Mutating a nanobody against holo-[acyl-carrier-protein] synthase

The target is bacterial holo-[acyl-carrier-protein] synthase: MYIGTDIVEVDRIRKAIERTGEPFLTRVFTPAERQYCDNAGGSRRRYDSYAARFAAKEAYSKAAGTGIGANAGLNEIEVTNLESGMPVLTLYGTAKAYFDAHFAGCRIDVSLSHTAKLAVATVLITKD

The starting nanobody, numbered sequentially along its chain, is: QVQLQESGGGLVQAGGSLRLSCAASERNFSIKAAGWFRQGPGKEREFAAAIRLRSGKTYYADSVKGRFTISRDNDKNTVYLQMNSLKPDDTAVYYCAALEADTPDVLVWEFLADYWGQGTQVTVSS

Structure prediction before any mutation:
Amino acid sequence: MYIGTDIVEVDRIRKAIERTGEPFLTRVFTPAERQYCDNAGGSRRRYDSYAARFAAKEAYSKAAGTGIGANAGLNEIEVTNLESGMPVLTLYGTAKAYFDAHFAGCRIDVSLSHTAKLAVATVLITKD
Amino acid sequence: QVQLQESGGGLVQAGGSLRLSCAASERNFSIKAAGWFRQGPGKEREFAAAIRLRSGKTYYADSVKGRFTISRDNDKNTVYLQMNSLKPDDTAVYYCAALEADTPDVLVWEFLADYWGQGTQVTVSS
Repeated sequence: MYIGTDIVEVDRIRKAIERTGEPFLTRVFTPAERQYCDNAGGSRRRYDSYAARFAAKEAYSKAAGTGIGANAGLNEIEVTNLESGMPVLTLYGTAKAYFDAHFAGCRIDVSLSHTAKLAVATVLITKD
Repeated sequence: QVQLQESGGGLVQAGGSLRLSCAASERNFSIKAAGWFRQGPGKEREFAAAIRLRSGKTYYADSVKGRFTISRDNDKNTVYLQMNSLKPDDTAVYYCAALEADTPDVLVWEFLADYWGQGTQVTVSS
């Protein structure tokens, strides 16, 4: 069993988006994540949603022990929501290849929470 | 407020070495990571090297791996970049950056860095 958690200030994500825009958004988030966050019903929910997903990607990198690099690119770690609102973390590309090789038979679970100022994510990797 | 000052740049022949330093004006325990970015003539700024200050874990761009070594001296609030086997393609302005957040993906540090130095020119002649 492997666990990772991350806390991120929503204002750091807001500043990155406002000051940089497309380079940051494209580097970190998938098109599906951007569509969800951009349609979250107001600018406050938009930044909360982005910050939570950023925290989840960081938490996954800690849980998997991949660190920075080709084995866990931030835009290869996708967080979407089921209709129930439950978050789901899906891997693509090199991140998926690494997970399949090192965590065969495992599943990934993610939990998100936030306040007005902080977003928190926890990722759990367990044998299925 | 923390200010970063780079030093150690200059002109060097291909195959030579330089050591860059990045000193913080004051100790700031909130800083979790520091690194170096570079911008060559007509190129976009790119990641070169980074270090997590607590653990000492290091990261390098593929283009500099094996030739550059980043290190830190936490007591002096200083980060170093030892550059060996320099090539003309290493010619760039080198910027030091520092980050108060601990993020696994150093490539986004450019967008999240809290402090930037003014840059120091490195020119590698053929």

Every structure here is a computed model, and every verdict on binding is a prediction rather than a measurement.

With D102Y/F111Y/D114Q, the predicted affinity of the binder for the target stays about where it was. These CDR3 mutations remove two negative charges and add aromatic hydroxyls. Neither the mutant nor the starting design can be placed reliably on the target, so contacts offer no explanation. The starting design remains the template, the best design so far, on which each mutant is built.

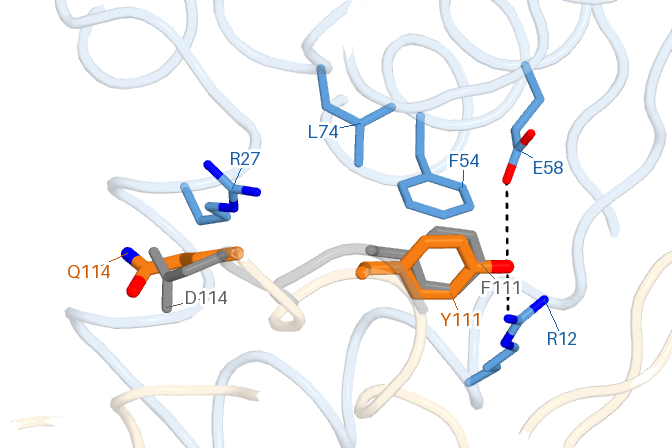
F111Y and D114Q near target Arg12 and Arg27, with the old binder laid onto the new pose; old side chains are gray, new ones orange and target residues blue. Each close-up shows one of several predicted models, with close polar atoms joined by dashes; the text follows the consensus of the predictions, so the two can differ.

Predicted affinity following D102E/V106I turns out lower. Each mutation lengthens a CDR3 side chain by one carbon while keeping its character. The binding position is still uncertain, leaving the decline unexplained, and both are discarded.

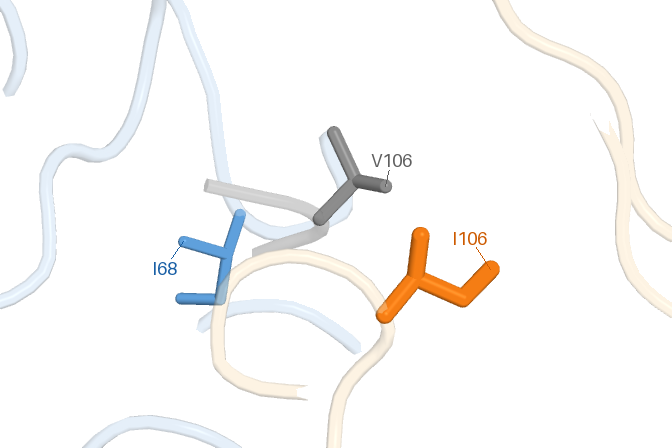
V106I beside target Ile68.

The computed effect of D105N/L112F on binding is an improvement, and a defined pose emerges. Binder Asn105 rests against target Leu74. Binder Phe112 lies among the target's helical residues Arg12, Ile13, Ala16, Phe24 and Phe54, and its backbone hydrogen-bonds to Arg12. A ring plausibly suits this largely nonpolar patch, and losing the charge at 105 may ease the approach to leucine, but neither mutation is tested alone. This mutant becomes the template.

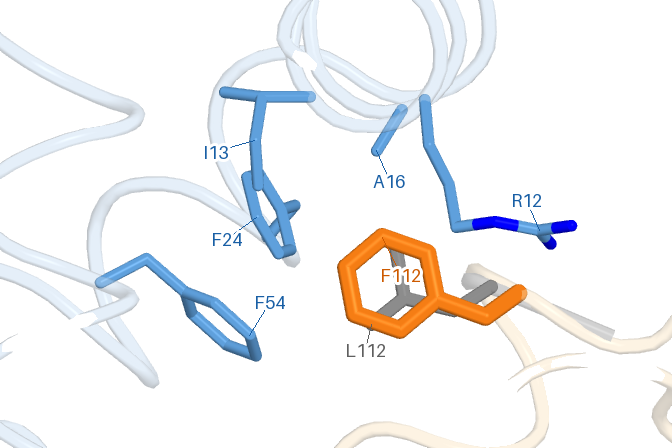
L112F with target Arg12, Ile13, Ala16, Phe24 and Phe54.

The binder carrying N105L/L107G/F111D is predicted to underperform the template, and its pose becomes uncertain. In the template, binder Phe111 covers target Thr20, Pro23, Phe24 and Arg27, while the backbone of binder Leu107 hydrogen-bonds to that arginine. Aspartate puts a charge against a partly nonpolar helical surface, and glycine may loosen CDR3. Either could contribute, as could the replacement of binder Asn105.

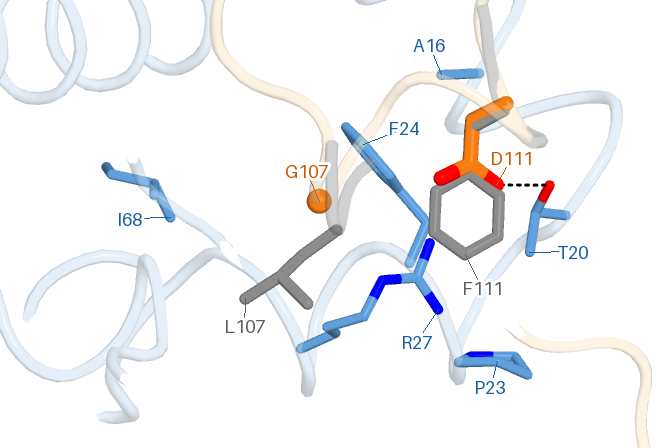
F111D and L107G with target Thr20, Pro23, Phe24, Arg27 and Ile68.

For T103W/N105M/V106Y, predicted binding moves in neither direction. Binder Thr103 only grazes target Phe54, Glu58 and Ile68, and tryptophan finds no lasting partner. Binder positions 105 and 106 give up target Leu74 and Ile68 for faint contact with Glu58, while binder Val108 gains contact with target Val28. Larger side chains seem to rearrange the interface without improving it, and the template stays.

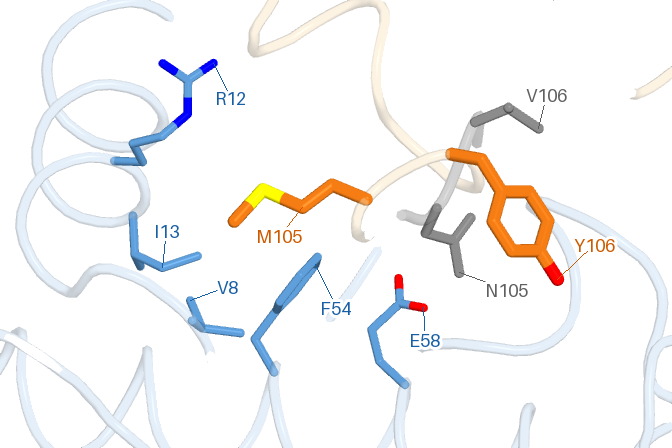
N105M and V106Y near target Phe54 and Glu58, with the old binder laid onto the new pose.

With V106A/F112L, predicted affinity holds roughly level. Binder Ala106 still reaches target Ile68, as valine does. Binder Leu112 keeps the backbone hydrogen bond to target Arg12 but loses the ring's nonpolar contacts. That this costs so little cautions against crediting Phe112 alone for the earlier gain. Neither mutation is kept.

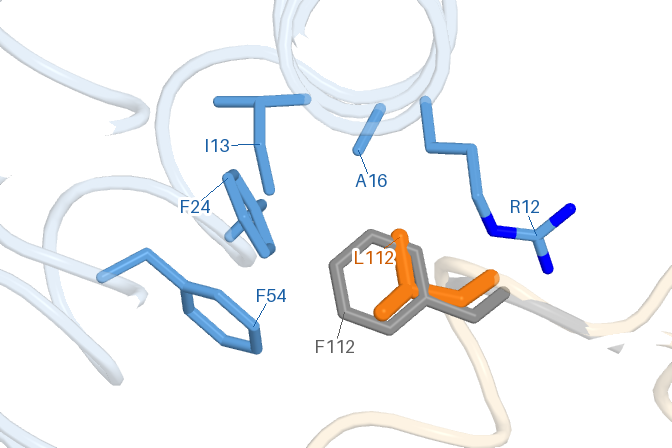
F112L with target Arg12, Ile13, Ala16, Phe24 and Phe54.

Computed affinity following R52L/Y59W/L107F is essentially unchanged. In CDR2, position 52 loses its marginal contact with target Ile68, and Trp59 only brushes that residue where tyrosine sits against it. In CDR3, Phe107 preserves the backbone bond to target Arg27 and adds contact with Ile68 and Gly69. Gains and losses around this target loop may cancel, and the template is retained.

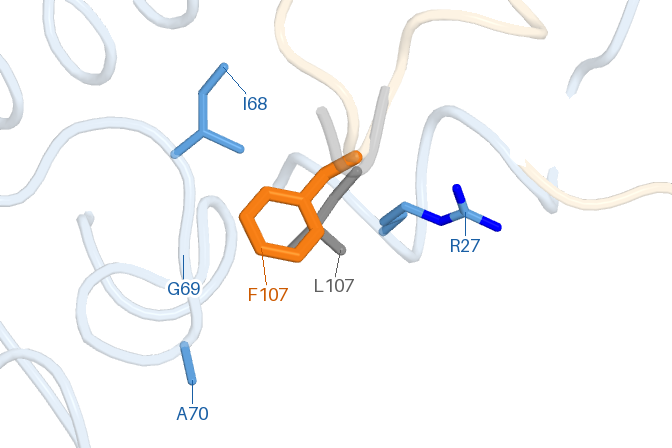
L107F with target Arg27, Ile68 and Gly69.

The predicted effect of R52V/A101E/F111Q is neutral. Binder Glu101 turns a simple contact with target Arg12 into a salt bridge, but also approaches the like charge of target Glu9. Binder Gln111 keeps only target Phe24 from the ring's former partners, and binder Val52 makes no stable contact. Elsewhere, binder Asp102 pairs with target Lys62, which binder Pro104 now also touches, while binder Glu110 loses its salt bridge to target Arg27. The new charge pairs may merely offset the losses, and the mutant is set aside.

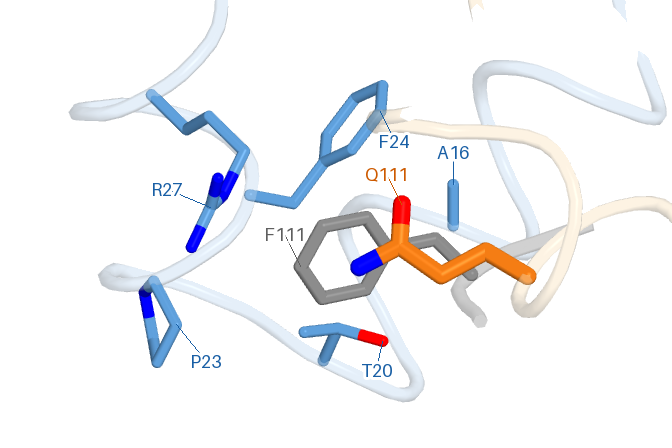
F111Q with target Thr20, Pro23, Phe24 and Arg27.

The binder carrying P104N/N105K/D114Y is predicted to fall far short of the template, with no dependable pose. It gives up binder Pro104, which lies against target Glu58 and Ile68, and puts a positive charge at the position facing target Leu74. It also removes binder Asp114, whose salt bridge to target Arg12 tyrosine cannot reproduce. That loss is a plausible cause, though it is not isolated.

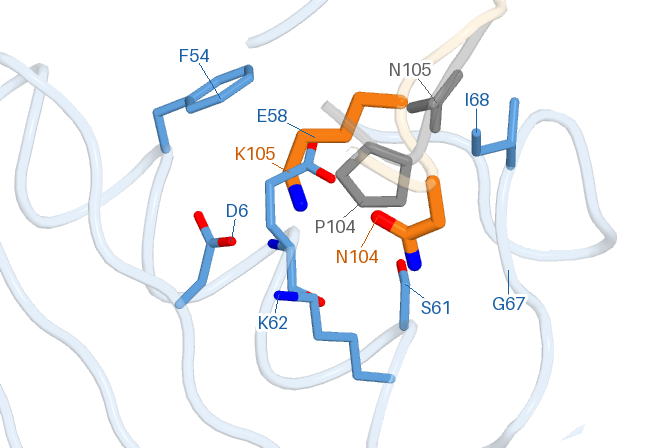
N105K and P104N near target Glu58, Lys62 and Ile68, with the mutant laid onto the earlier design's pose.

For D102N/P104L/F112T, predicted binding heads downward, and the pose is again unresolved. Binder Asp102 has no persistent target partner to lose, whereas Pro104 and Phe112 both sit in the interface. Leucine is tolerated at 112, so small, polar threonine may suit the patch around target Ile13 and Phe24 less well. Replacing the proline could also alter the shape of CDR3.

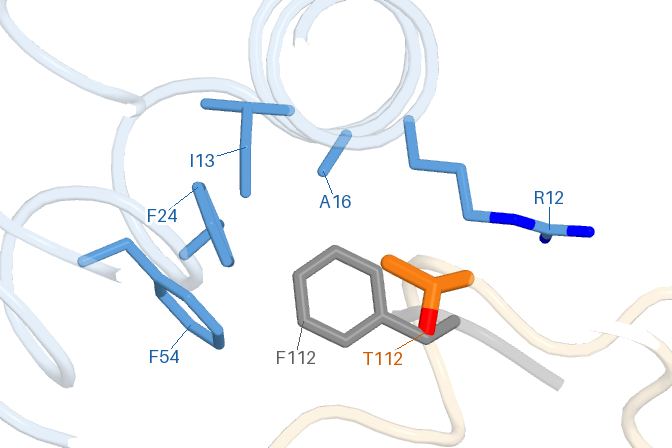
F112T with target Arg12, Ile13, Ala16, Phe24 and Phe54.

With R52A/F111I, predicted affinity falls sharply and the binder no longer settles in one place. Binder Arg52 has only a slight contact with target Ile68, and mutants with leucine or valine there hold level, so suspicion falls on position 111. Glutamine is also tolerated at 111, which suggests that the trouble is isoleucine's branching near the backbone, more than the missing ring.

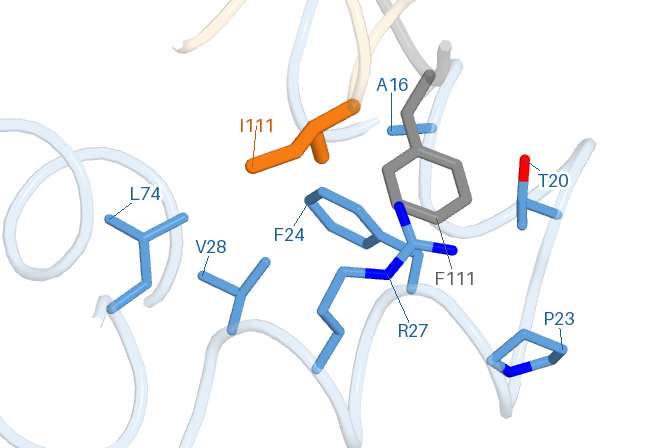
F111I with target Thr20, Pro23, Phe24 and Arg27.

Predicted affinity following R52P/P104V/F111I is lower, again without a trustworthy pose. Isoleucine once more replaces the ring that covers target Pro23 and Phe24, consistent with a poor fit. However, adding a proline to CDR2 and removing one from CDR3 could each disturb the backbone. The template still carries only D105N/L112F.

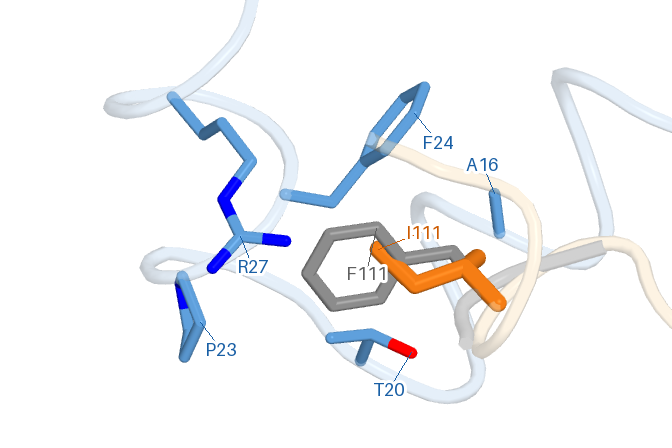
F111I beside target Ala16, Thr20, Pro23, Phe24 and Arg27.

The effect of A101V/T103Y/P104S, judged against the template, is a predicted improvement. Where threonine makes only glancing contact, binder Tyr103 lies against target Phe54 and Glu58 and hydrogen-bonds to Arg12. Binder Ser104 trades proline's contacts for hydrogen bonds to target Glu58 through both side chain and backbone; proline has neither a hydroxyl nor a backbone NH to offer. Binder Val101 touches target Arg12 more lightly than alanine does. The new polar contacts probably help, and all three mutations enter the template.

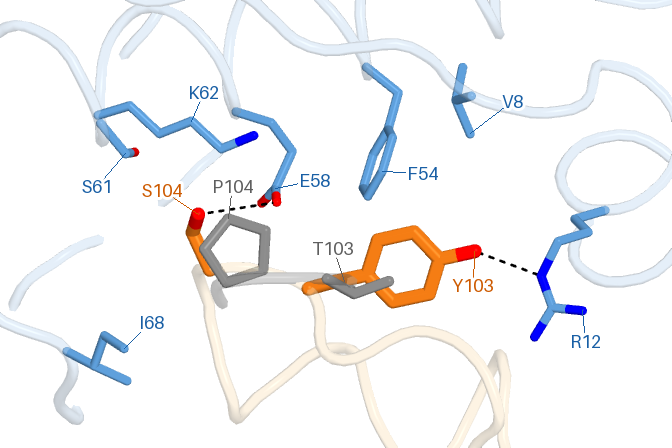
P104S and T103Y with target Arg12, Phe54 and Glu58.

The binder carrying S104H/N105V/V106I is predicted to outperform this new template. Binder His104 loses serine's side-chain bond to target Glu58 but keeps the backbone one, hydrogen-bonds to the backbones of target Ser61 and Thr66, and rests against Ser61 and Lys62. Binder Val105 gives up asparagine's bond to the backbone of target Ala72, retains its own backbone bond to Glu58, and nestles against Glu58, Gly67 and Leu74.

Binder position 106 exchanges contact with target Ile68 for a backbone-to-backbone bond with Gly67. Elsewhere, binder Val101 settles against target Arg12, and binder Leu107 loses its bond to target Arg27. CDR3 seems to fit more closely where the target's helix meets its loop. All three mutations are carried forward, including V106I, earlier part of a decline in a different background.

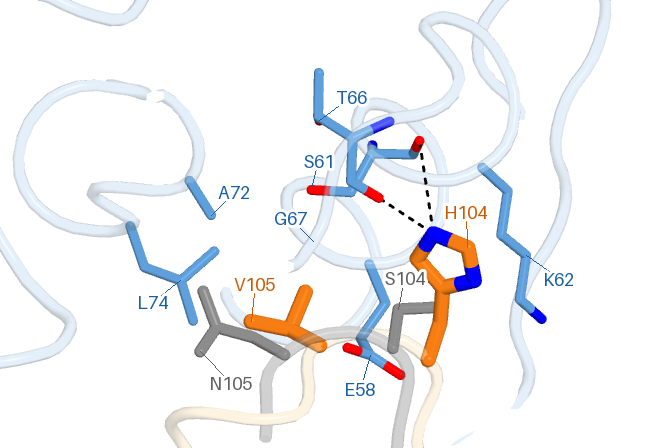
S104H and N105V with target Glu58, Ser61, Lys62, Thr66, Gly67 and Leu74.

For H104S/I106V/F111Y, the predicted direction of binding is steeply downward. Binder Ser104 still contacts target Glu58 and Lys62 but lacks histidine's bonds to Ser61 and Thr66. Binder Val106 loses the backbone bond to target Gly67, which it now only skims. Binder Tyr111 gains a hydrogen bond to target Arg27 but loses contact with Pro23. The new bond apparently cannot make up for the losses, and the template stands.

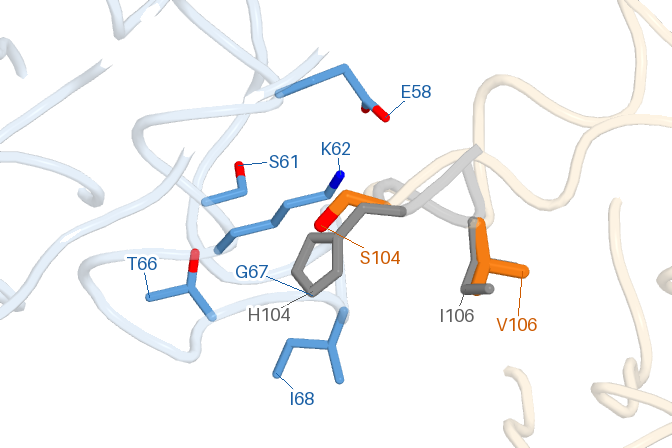
H104S and I106V with target Glu58, Ser61, Lys62, Thr66 and Gly67.

With H104S/F111Y, predicted affinity also drops far below the template's. Positions 104 and 111 change contacts just as before, and binder Tyr103 additionally slips off target Glu58. Since binder Ile106 is intact, the fall does not require I106V. The loss of histidine's reach to the target backbone is a likely reason, but its share cannot be separated from that of tyrosine's added hydroxyl.

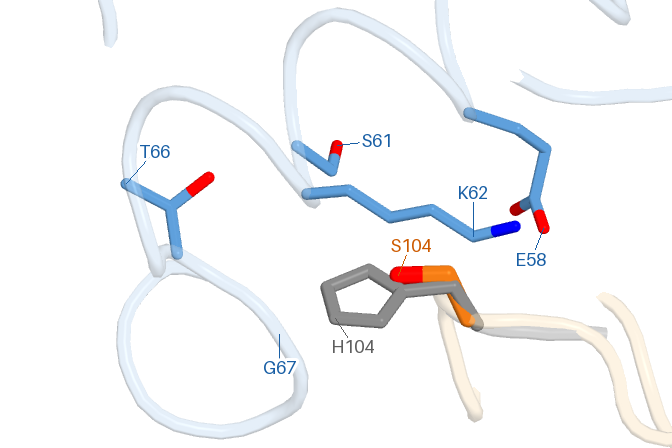
H104S with target Glu58, Ser61, Lys62, Thr66 and Gly67.

The best design overall carries A101V/T103Y/P104H/D105V/V106I/L112F. It is predicted to bind far better than the starting nanobody, although confidence in its modelled interface is only moderate.

Its sequence is: QVQLQESGGGLVQAGGSLRLSCAASERNFSIKAAGWFRQGPGKEREFAAAIRLRSGKTYYADSVKGRFTISRDNDKNTVYLQMNSLKPDDTAVYYCAALEVDYHVILVWEFFADYWGQGTQVTVSS

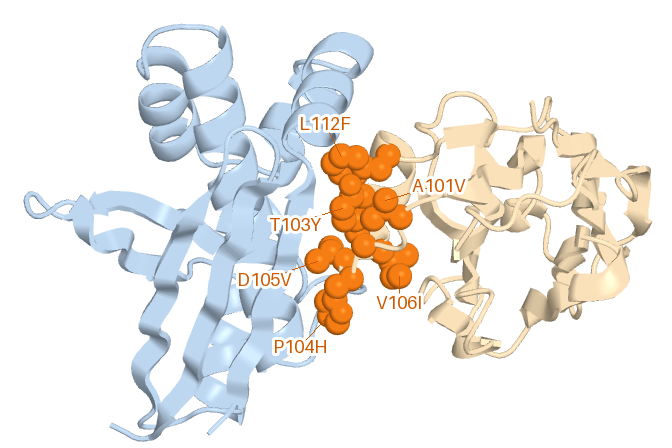
The whole final complex, with the target pale blue, the binder pale orange and side chains that differ from the start as orange spheres.

The predictions favor a binder whose CDR3 spans the target's helices and the adjoining loop. Around target Arg12, they favor a small nonpolar residue at 101, a tyrosine at 103 that also reaches target Phe54 and Glu58, and an aspartate at 114 for the salt bridge. Near target Glu58 through Gly67, they favor histidine at 104 and branched nonpolar residues at 105 and 106, with backbone hydrogen bonds from all three. Phenylalanines at binder positions 111 and 112 cover the surface around target Phe24, although mutants with Gln111 or Leu112 hold level. Binder Val108 against target Phe54 and binder Tyr59 against target Ile68 complete the interface.

The predictions discourage isoleucine or aspartate at binder position 111, threonine at 112, lysine at 105, removal of Asp114, and serine in place of His104 together with tyrosine at 111. Each warning comes from combined mutations, so none is pinned to a single residue. Added bulk or an extra salt bridge brings no predicted gain in the mutants that surrender other contacts for it.